# Nanobody variants against a clostridial Holliday junction resolvase

The target is a Holliday junction resolvase from Clostridia.

Target sequence: MNSREKGKRGEIEAAHILQQYGFDARRGQQYCGANGDADVIGTPGLHFEIKRNEHLNIEAAMKQSVHDAREGETPVVMHRKNRSEWMVTLRLDDFMKLIGKKE

Starting nanobody, numbered sequentially along the chain: QVQLQESGGGLVQAGGSLRLSCAASGSGFSFVLMGWYRQAPGKEREFVATILNDGAAAYADSVKGRFTISRDNAKNTVYLQMNSLKPEDTAVYYCAVLPFDLRLFKFTRLYWGQGTQVTVSS

Folding the sequences together gives this model.
Amino acid sequence: MNSREKGKRGEIEAAHILQQYGFDARRGQQYCGANGDADVIGTPGLHFEIKRNEHLNIEAAMKQSVHDAREGETPVVMHRKNRSEWMVTLRLDDFMKLIGKKE
Amino acid sequence: QVQLQESGGGLVQAGGSLRLSCAASGSGFSFVLMGWYRQAPGKEREFVATILNDGAAAYADSVKGRFTISRDNAKNTVYLQMNSLKPEDTAVYYCAVLPFDLRLFKFTRLYWGQGTQVTVSS
């Protein structure tokens, strides 16, 4: 399976996981434009960058998430390796704001 | 135990205004995300607006400029001010909250209210 197909399946899997948490999450549509849509939609206030690979550069993925997030969205990287749990990474300040500890 | 209490729905003429409220209760949680979805008869539930505990808000395109979401973190209460109402806004409005469990340091899941009817007549 090539990396493009693994990435697409990863996005579908991530949307399904987020649905278990009650989001109306689904894979983004790619009808137009050079930049495409967000990897997963239906998570208002949060931008999820999905990475399904064995060799993740978390710093680069985080920069991509920050770049692609819309105004007012918290950028998040949601990522998984084979035989591992889904994990999220976000900037410390953003995490503390989300849990109400932003002092 | 997270519990939600919605109020503020009703019947209004087109062009009118309503304000919805939803109070969330449950000790040991931070309500990271609070918001509103709606479902019209025969249609799928759709996103309306959300607000994070830091005040960052997002809106569906169909309500931008007409609806304003806000929250009072001391009361764990979210509000939706709905202005310039149209018949197309007629729906059951559901409060939604995403609690973060401060003891377990983990998200739980979205919790939904029972819904409140908003009816906008022509």

All structures here are predictions, and every binding outcome is computed from them, not measured.

## Variant 1

Q: In the starting binder, Val32 (CDR1) rests on target Leu98, and Phe100 (CDR3) on target Phe95 and Ile99. Binder Leu110 (CDR3) contacts target Gly22 and Phe23 and shares a backbone hydrogen bond with Tyr21. What does V32I+F100I+L110F do?

A: It is predicted to diminish binding sharply. No reliable pose emerges. All three side chains remain hydrophobic, so shape may matter, but their effects cannot be separated. The start remains the running best.

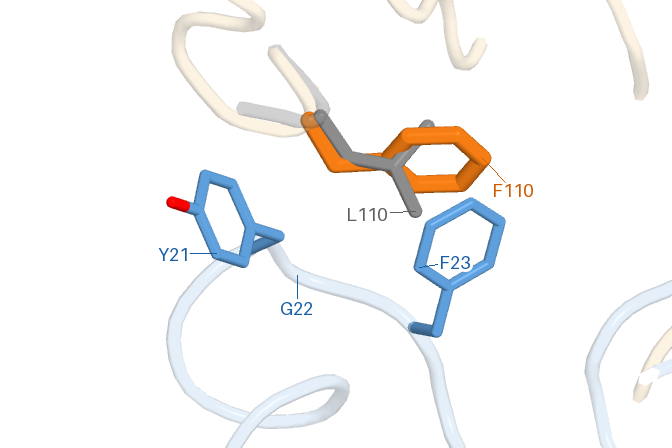
L110F is overlaid on the earlier pose near target Tyr21, Gly22 and Phe23, with the old side chain gray, the new one orange and target residues blue. Only one of the repeated predictions is pictured each time, with dashes for its possible hydrogen bonds; a bond that most other predictions lack is treated as absent in the text.

## Variant 2

Q: Binder Phe105, in CDR3, also lies against the target's helical Phe95 and Ile99. How does F105I fare?

A: The mutation is computed to be unfavorable and is dropped. The complex becomes uncertain; isoleucine probably covers this nonpolar patch less fully than a broad ring.

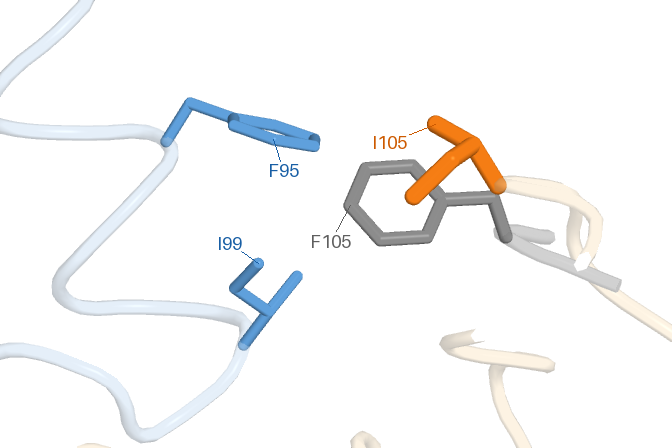
F105I is shown with target Phe95 and Ile99.

## Variant 3

Q: Binder Ser30, in CDR1, touches target Ile99 and hydrogen-bonds to its backbone. What follows from S30N?

A: Predicted binding is greatly diminished, so serine stays. The binder cannot be placed reliably. Asparagine can form hydrogen bonds too, but may be too long for this one.

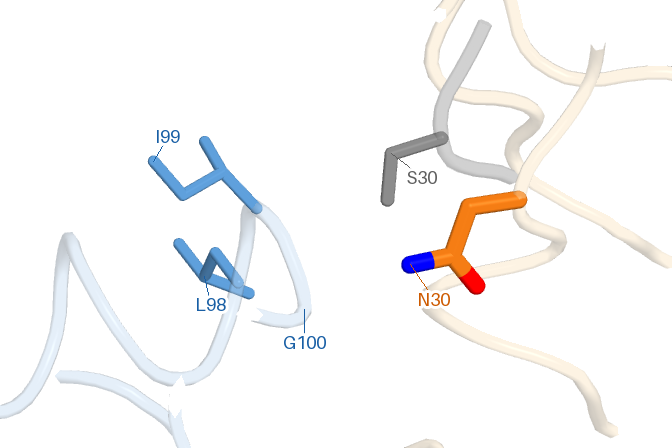
S30N appears beside target Leu98, Ile99 and Gly100.

## Variant 4

Q: Binder Ala56, in CDR2, just grazes target Gly72. What is the effect of A56Q?

A: It is computed to be strongly unfavorable and is discarded. No dependable structure results, and so faint an original contact does little to explain the loss.

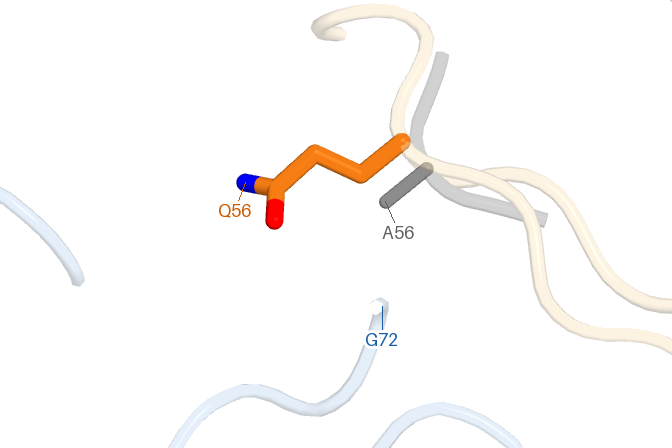
A56Q is drawn with target Gly72.

## Variant 5

Q: Binder Asn53, in CDR2, hydrogen-bonds to the backbone of target Lys97 and Leu98. How does N53E compare?

A: Glutamate is predicted to diminish binding severely, and Asn53 is retained. The pose is unresolved. A negative charge plausibly sits poorly beside the backbone carbonyls at a helix end.

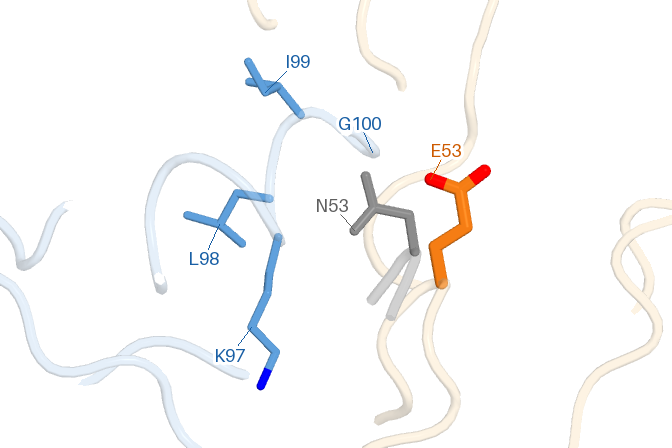
N53E is shown near target Lys97, Leu98, Ile99 and Gly100.

## Variant 6

Q: Binder Val32 and Asn53 both meet target Leu98, while binder Leu110 lies along target Tyr21, Gly22 and Phe23. What happens with V32E+N53W+L110S?

A: The combination is computed to be highly unfavorable and is set aside. Its placement is uncertain. Charge against a leucine, added bulk or lost hydrophobic surface could each contribute.

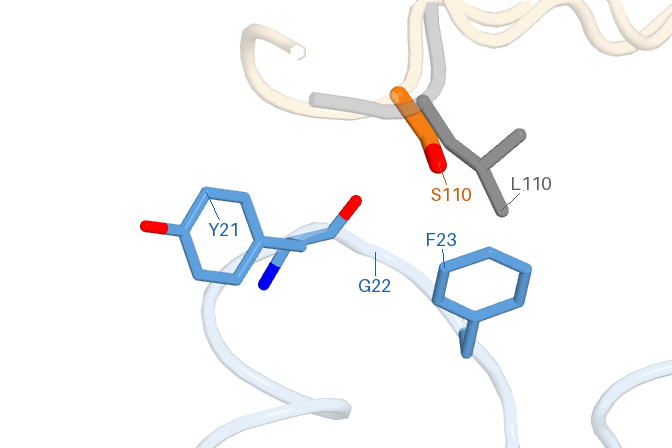
L110S is overlaid on the earlier pose beside target Tyr21, Gly22 and Phe23.

## Variant 7

Q: The ring of binder Phe100 sits against target Phe95 and Ile99. What does F100V do on its own?

A: Valine is predicted to diminish binding, so phenylalanine stays. No trustworthy pose is found. The shorter side chain probably leaves part of the hydrophobic patch uncovered.

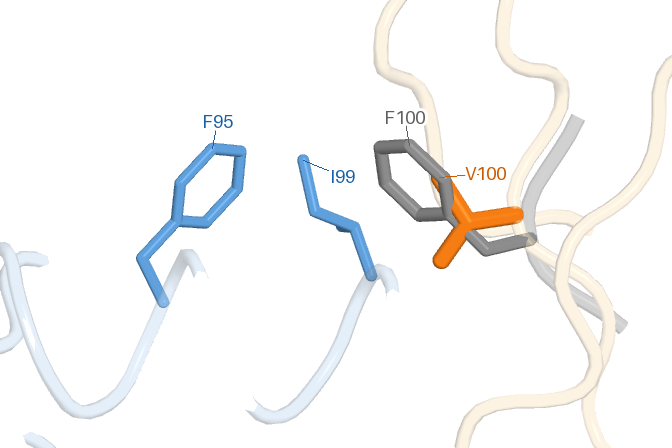
F100V appears with target Phe95 and Ile99.

## Variant 8

Q: Binder Leu110 leans on target Gly22 and Phe23 and hydrogen-bonds to Tyr21, backbone to backbone. How does L110E fare?

A: Predicted binding is much diminished, and the mutation is dropped. The arrangement is uncertain. Glutamate could still make the backbone bond, so the likelier problem is charge against a nonpolar surface.

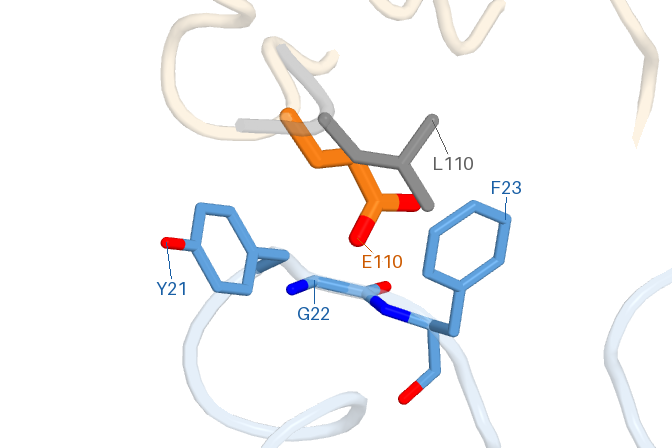
L110E is overlaid on the earlier pose near target Tyr21, Gly22 and Phe23.

## Variant 9

Q: Binder Thr108, in CDR3, makes only glancing contact with target Tyr21. What comes of T108R?

A: Arginine is computed to be unfavorable, leaving the running best unchanged. There is no reliable complex, and the contacts offer no clear cause.

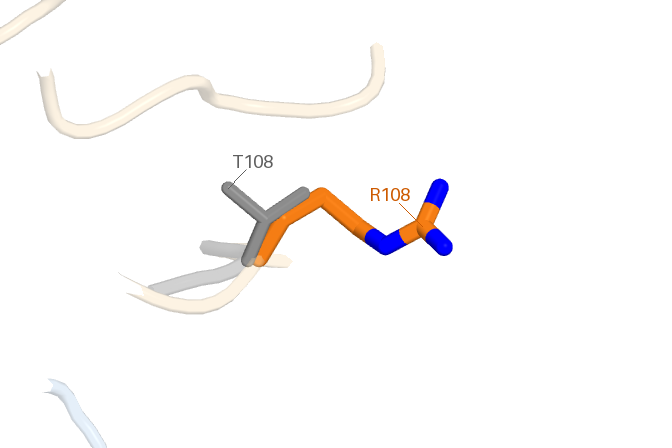
T108R is shown with no target residue close enough to draw.

## Variant 10

Q: Binder Asp54, in CDR2, brushes target Lys97. What is the effect of D54Y?

A: It is predicted to diminish binding greatly and is not kept. The pose is poorly defined. Losing a negative charge near lysine, or adding a bulky ring, may be responsible.

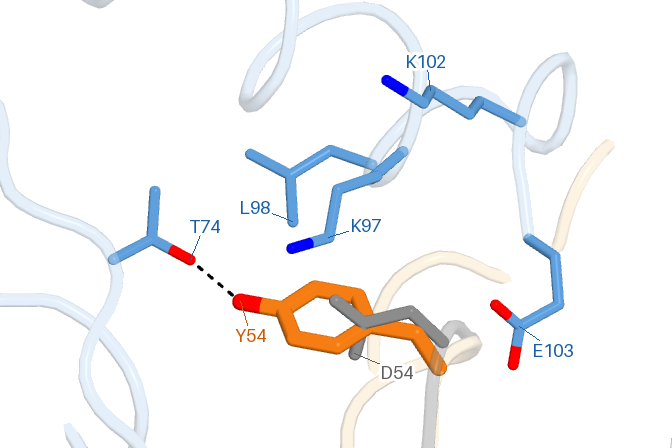
D54Y is drawn among target Thr74, Lys97, Leu98, Lys102 and Glu103.

## Variant 11

Q: Binder Ser30 hydrogen-bonds to the backbone of target Ile99, binder Phe105 covers target Phe95 and Ile99, and binder Leu110 meets target Tyr21 through Phe23. How does S30F+F105L+L110I compare?

A: Together they are computed to be very unfavorable, and all are discarded. No convincing pose remains. A hydroxyl and a ring are removed at once, so the cause cannot be assigned.

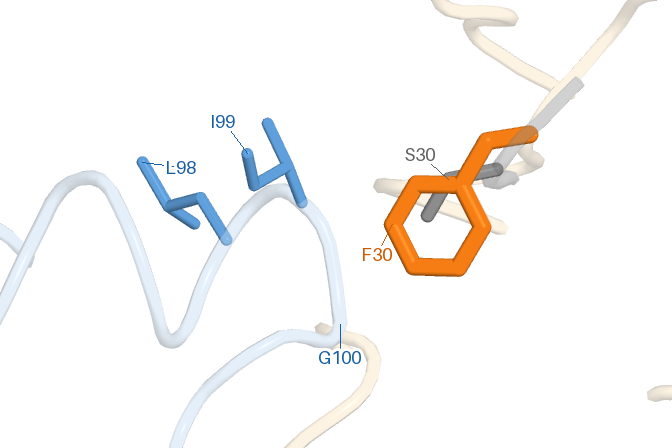
S30F is overlaid on the earlier pose beside target Leu98, Ile99 and Gly100.

## Variant 12

Q: Binder Asp54 lies in light contact with target Lys97. What does D54W do?

A: Tryptophan is predicted to diminish binding steeply, so aspartate stays. The binder's position is unclear. With the tyrosine result, this suggests that large neutral rings suit the site poorly, whether through size or lost charge.

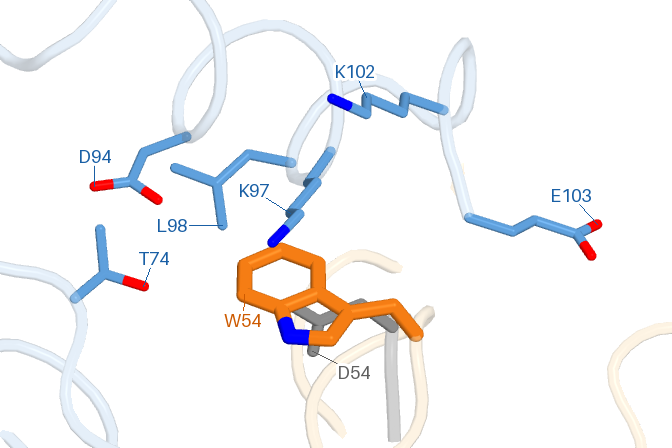
D54W is shown among target Thr74, Asp94, Lys97, Leu98, Lys102 and Glu103.

## Variant 13

Q: Binder Val32 touches target Leu98, binder Phe100 touches target Phe95 and Ile99, and binder Leu110 lies by target Tyr21, Gly22 and Phe23. What follows from V32G+F100N+L110I?

A: The set is computed to be unfavorable and is dropped. Its pose is unreliable. Reduced hydrophobic cover on the target helix is a plausible cause, though no mutation is isolated.

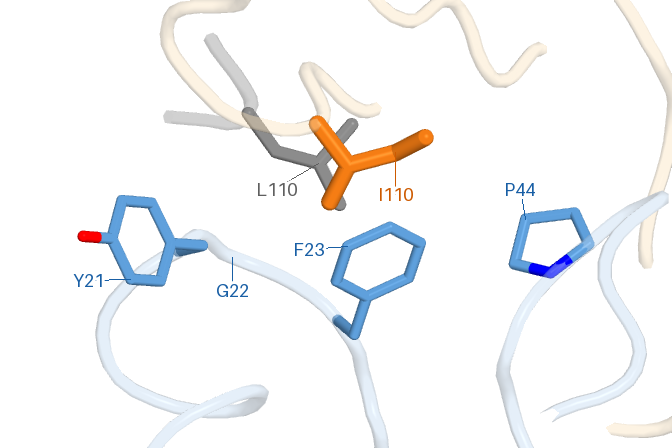
L110I appears with target Tyr21, Gly22, Phe23 and Pro44.

## Variant 14

Q: Binder Ser30 hydrogen-bonds to the backbone of target Ile99. How does S30F fare alone?

A: Predicted binding is heavily diminished, and the start remains the running best. No dependable pose forms. Since asparagine also fares poorly, the position seems to favor a small hydrogen-bonding side chain.

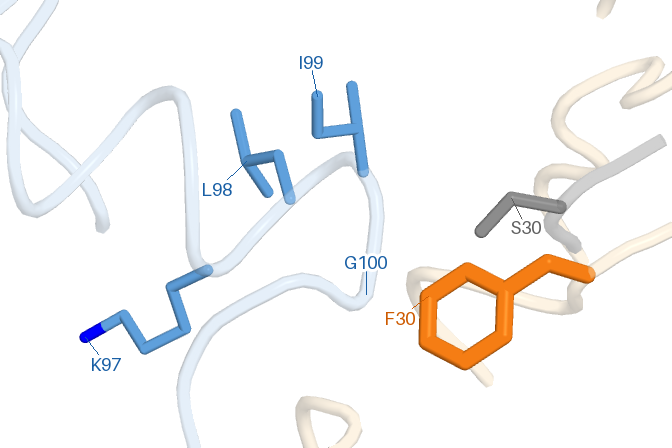
S30F is drawn beside target Lys97, Leu98, Ile99 and Gly100.

## Variant 15

Q: Binder Ala57, in CDR2, has no consistent contact with the target. What is the effect of A57F?

A: It is predicted to boost binding greatly, and this variant becomes the running best. Phe57 only skims target Pro44, but neighboring binder Ala56 now rests on that proline. The ring may help settle CDR2 against the target loop, although these modest contacts do not fully explain the size of the gain.

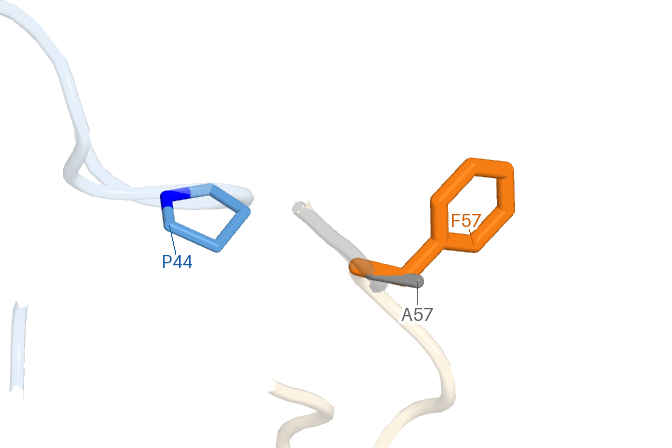
A57F is shown near target Pro44, with the two designs superimposed.

## Variant 16

Q: In the running best, binder Asn53 hydrogen-bonds to the backbone of target Leu98, binder Ala58 (CDR2) rests on target Pro44, and binder Arg103 (CDR3) has no stable contact. What does N53L+A58D+R103S do?

A: The combination is computed to be favorable, and all three mutations enter the running best. Leu53 gives up the hydrogen bond and lightly touches target Leu98, Ile99 and Gly100. Asp58 keeps the Pro44 contact but sits near the like charge of target Asp24, and Ser103 makes no lasting contact. These changes do not explain the gain, and no single mutation can be credited.

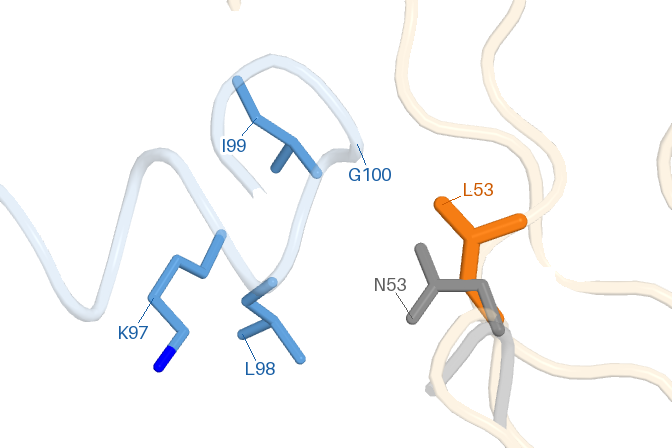
N53L appears beside target Lys97, Leu98, Ile99 and Gly100.

## Variant 17

Q: Binder Ser30 hydrogen-bonds to the backbone of target Ile99, binder Ala56 now sits on target Pro44, and binder Phe100 covers target Phe95 and Ile99. How does S30D+A56I+F100Y compare?

A: It is predicted to diminish binding sharply and is not carried forward. The complex is uncertain. Aspartate replaces a hydrogen-bond donor, isoleucine adds bulk, and tyrosine brings a hydroxyl to a nonpolar patch; any might contribute.

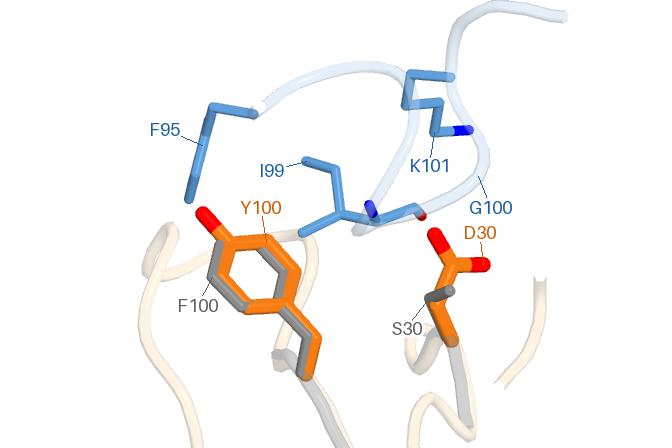
F100Y and S30D are overlaid on the earlier pose near target Phe95, Ile99, Gly100 and Lys101.

## Variant 18

Q: Binder Leu33, in CDR1, lies against target Gly22 and Phe23. What comes of L33V?

A: Valine is predicted to boost binding and joins the running best. It keeps both contacts. Binder Thr50 gains a hydrogen bond to the backbone of target Gly22, while binder Tyr37 loses one. Binder Thr50 and Leu52 also gain contact with target Pro44. The shorter side chain may let the target loops sit closer to CDR2.

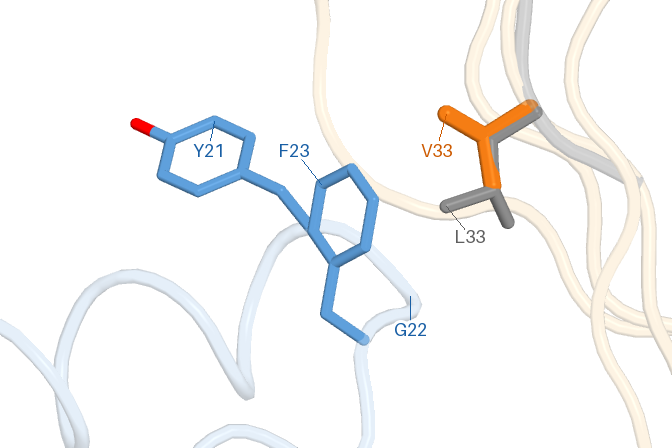
L33V is drawn with target Tyr21, Gly22 and Phe23.

## Variant 19

Q: Binder Leu53 lightly touches target Leu98, Ile99 and Gly100. How does L53A fare?

A: Alanine is computed to be strongly unfavorable, so leucine stays. No reliable pose is obtained. Leucine's light contacts hardly explain such a loss, but the position may need a medium-sized, uncharged side chain, which would also fit the results for asparagine, glutamate and tryptophan.

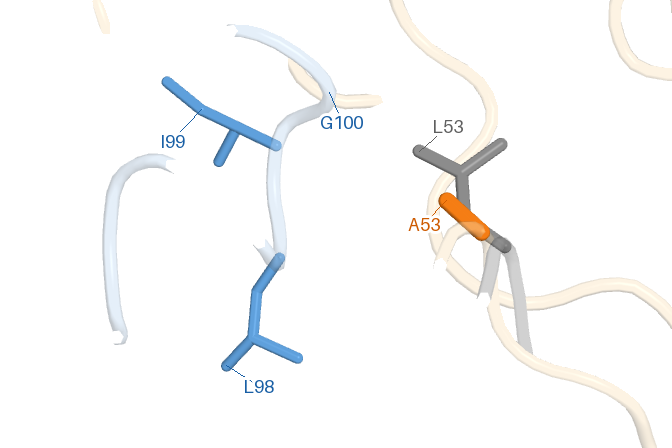
L53A is shown beside target Leu98, Ile99 and Gly100.

## What the predictions favor

The best design overall is variant 18, carrying L33V+N53L+A57F+A58D+R103S. Its interface is modelled with confidence, and it is predicted to bind far better than the start.

Final sequence: QVQLQESGGGLVQAGGSLRLSCAASGSGFSFVVMGWYRQAPGKEREFVATILLDGAFDYADSVKGRFTISRDNAKNTVYLQMNSLKPEDTAVYYCAVLPFDLSLFKFTRLYWGQGTQVTVSS

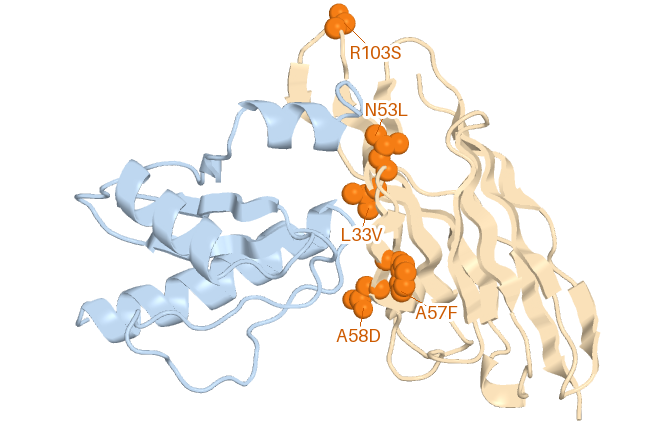
The whole final complex is shown with the target pale blue, the binder pale orange and side chains that differ from the start as orange spheres.

The predictions favor a largely hydrophobic binder surface spanning two regions of the target. At the helix bearing target Phe95, Leu98 and Ile99, they favor phenylalanine at binder positions 100 and 105, with binder Val32 against target Leu98. Binder Ser30 supplies a small hydroxyl for the backbone of target Ile99, and a medium-sized neutral residue suits binder position 53. Binder Leu102 adds a contact with target Lys101.

Around target Tyr21 through Asp24 and Pro44, they favor compact, mostly nonpolar side chains. Binder Val33 meets target Gly22 and Phe23, binder Leu110 meets Gly22, and binder Leu98 meets Tyr21. Binder Thr50 hydrogen-bonds to the Gly22 backbone and joins binder Leu52, Ala56 and Asp58 around target Pro44. Leu52 also reaches target Phe23 and Leu46, while the binder's framework Phe47 rests on target Asp24. Phenylalanine is favored at binder position 57, probably for an indirect reason.

In the binder, the predictions argue against shrinking the rings at 100 and 105, enlarging Ser30, placing glutamate at 53 or 110, or trimming 53 to alanine. Even at lightly touching positions, they disfavor large aromatics at 54, glutamine at 56 and arginine at 108.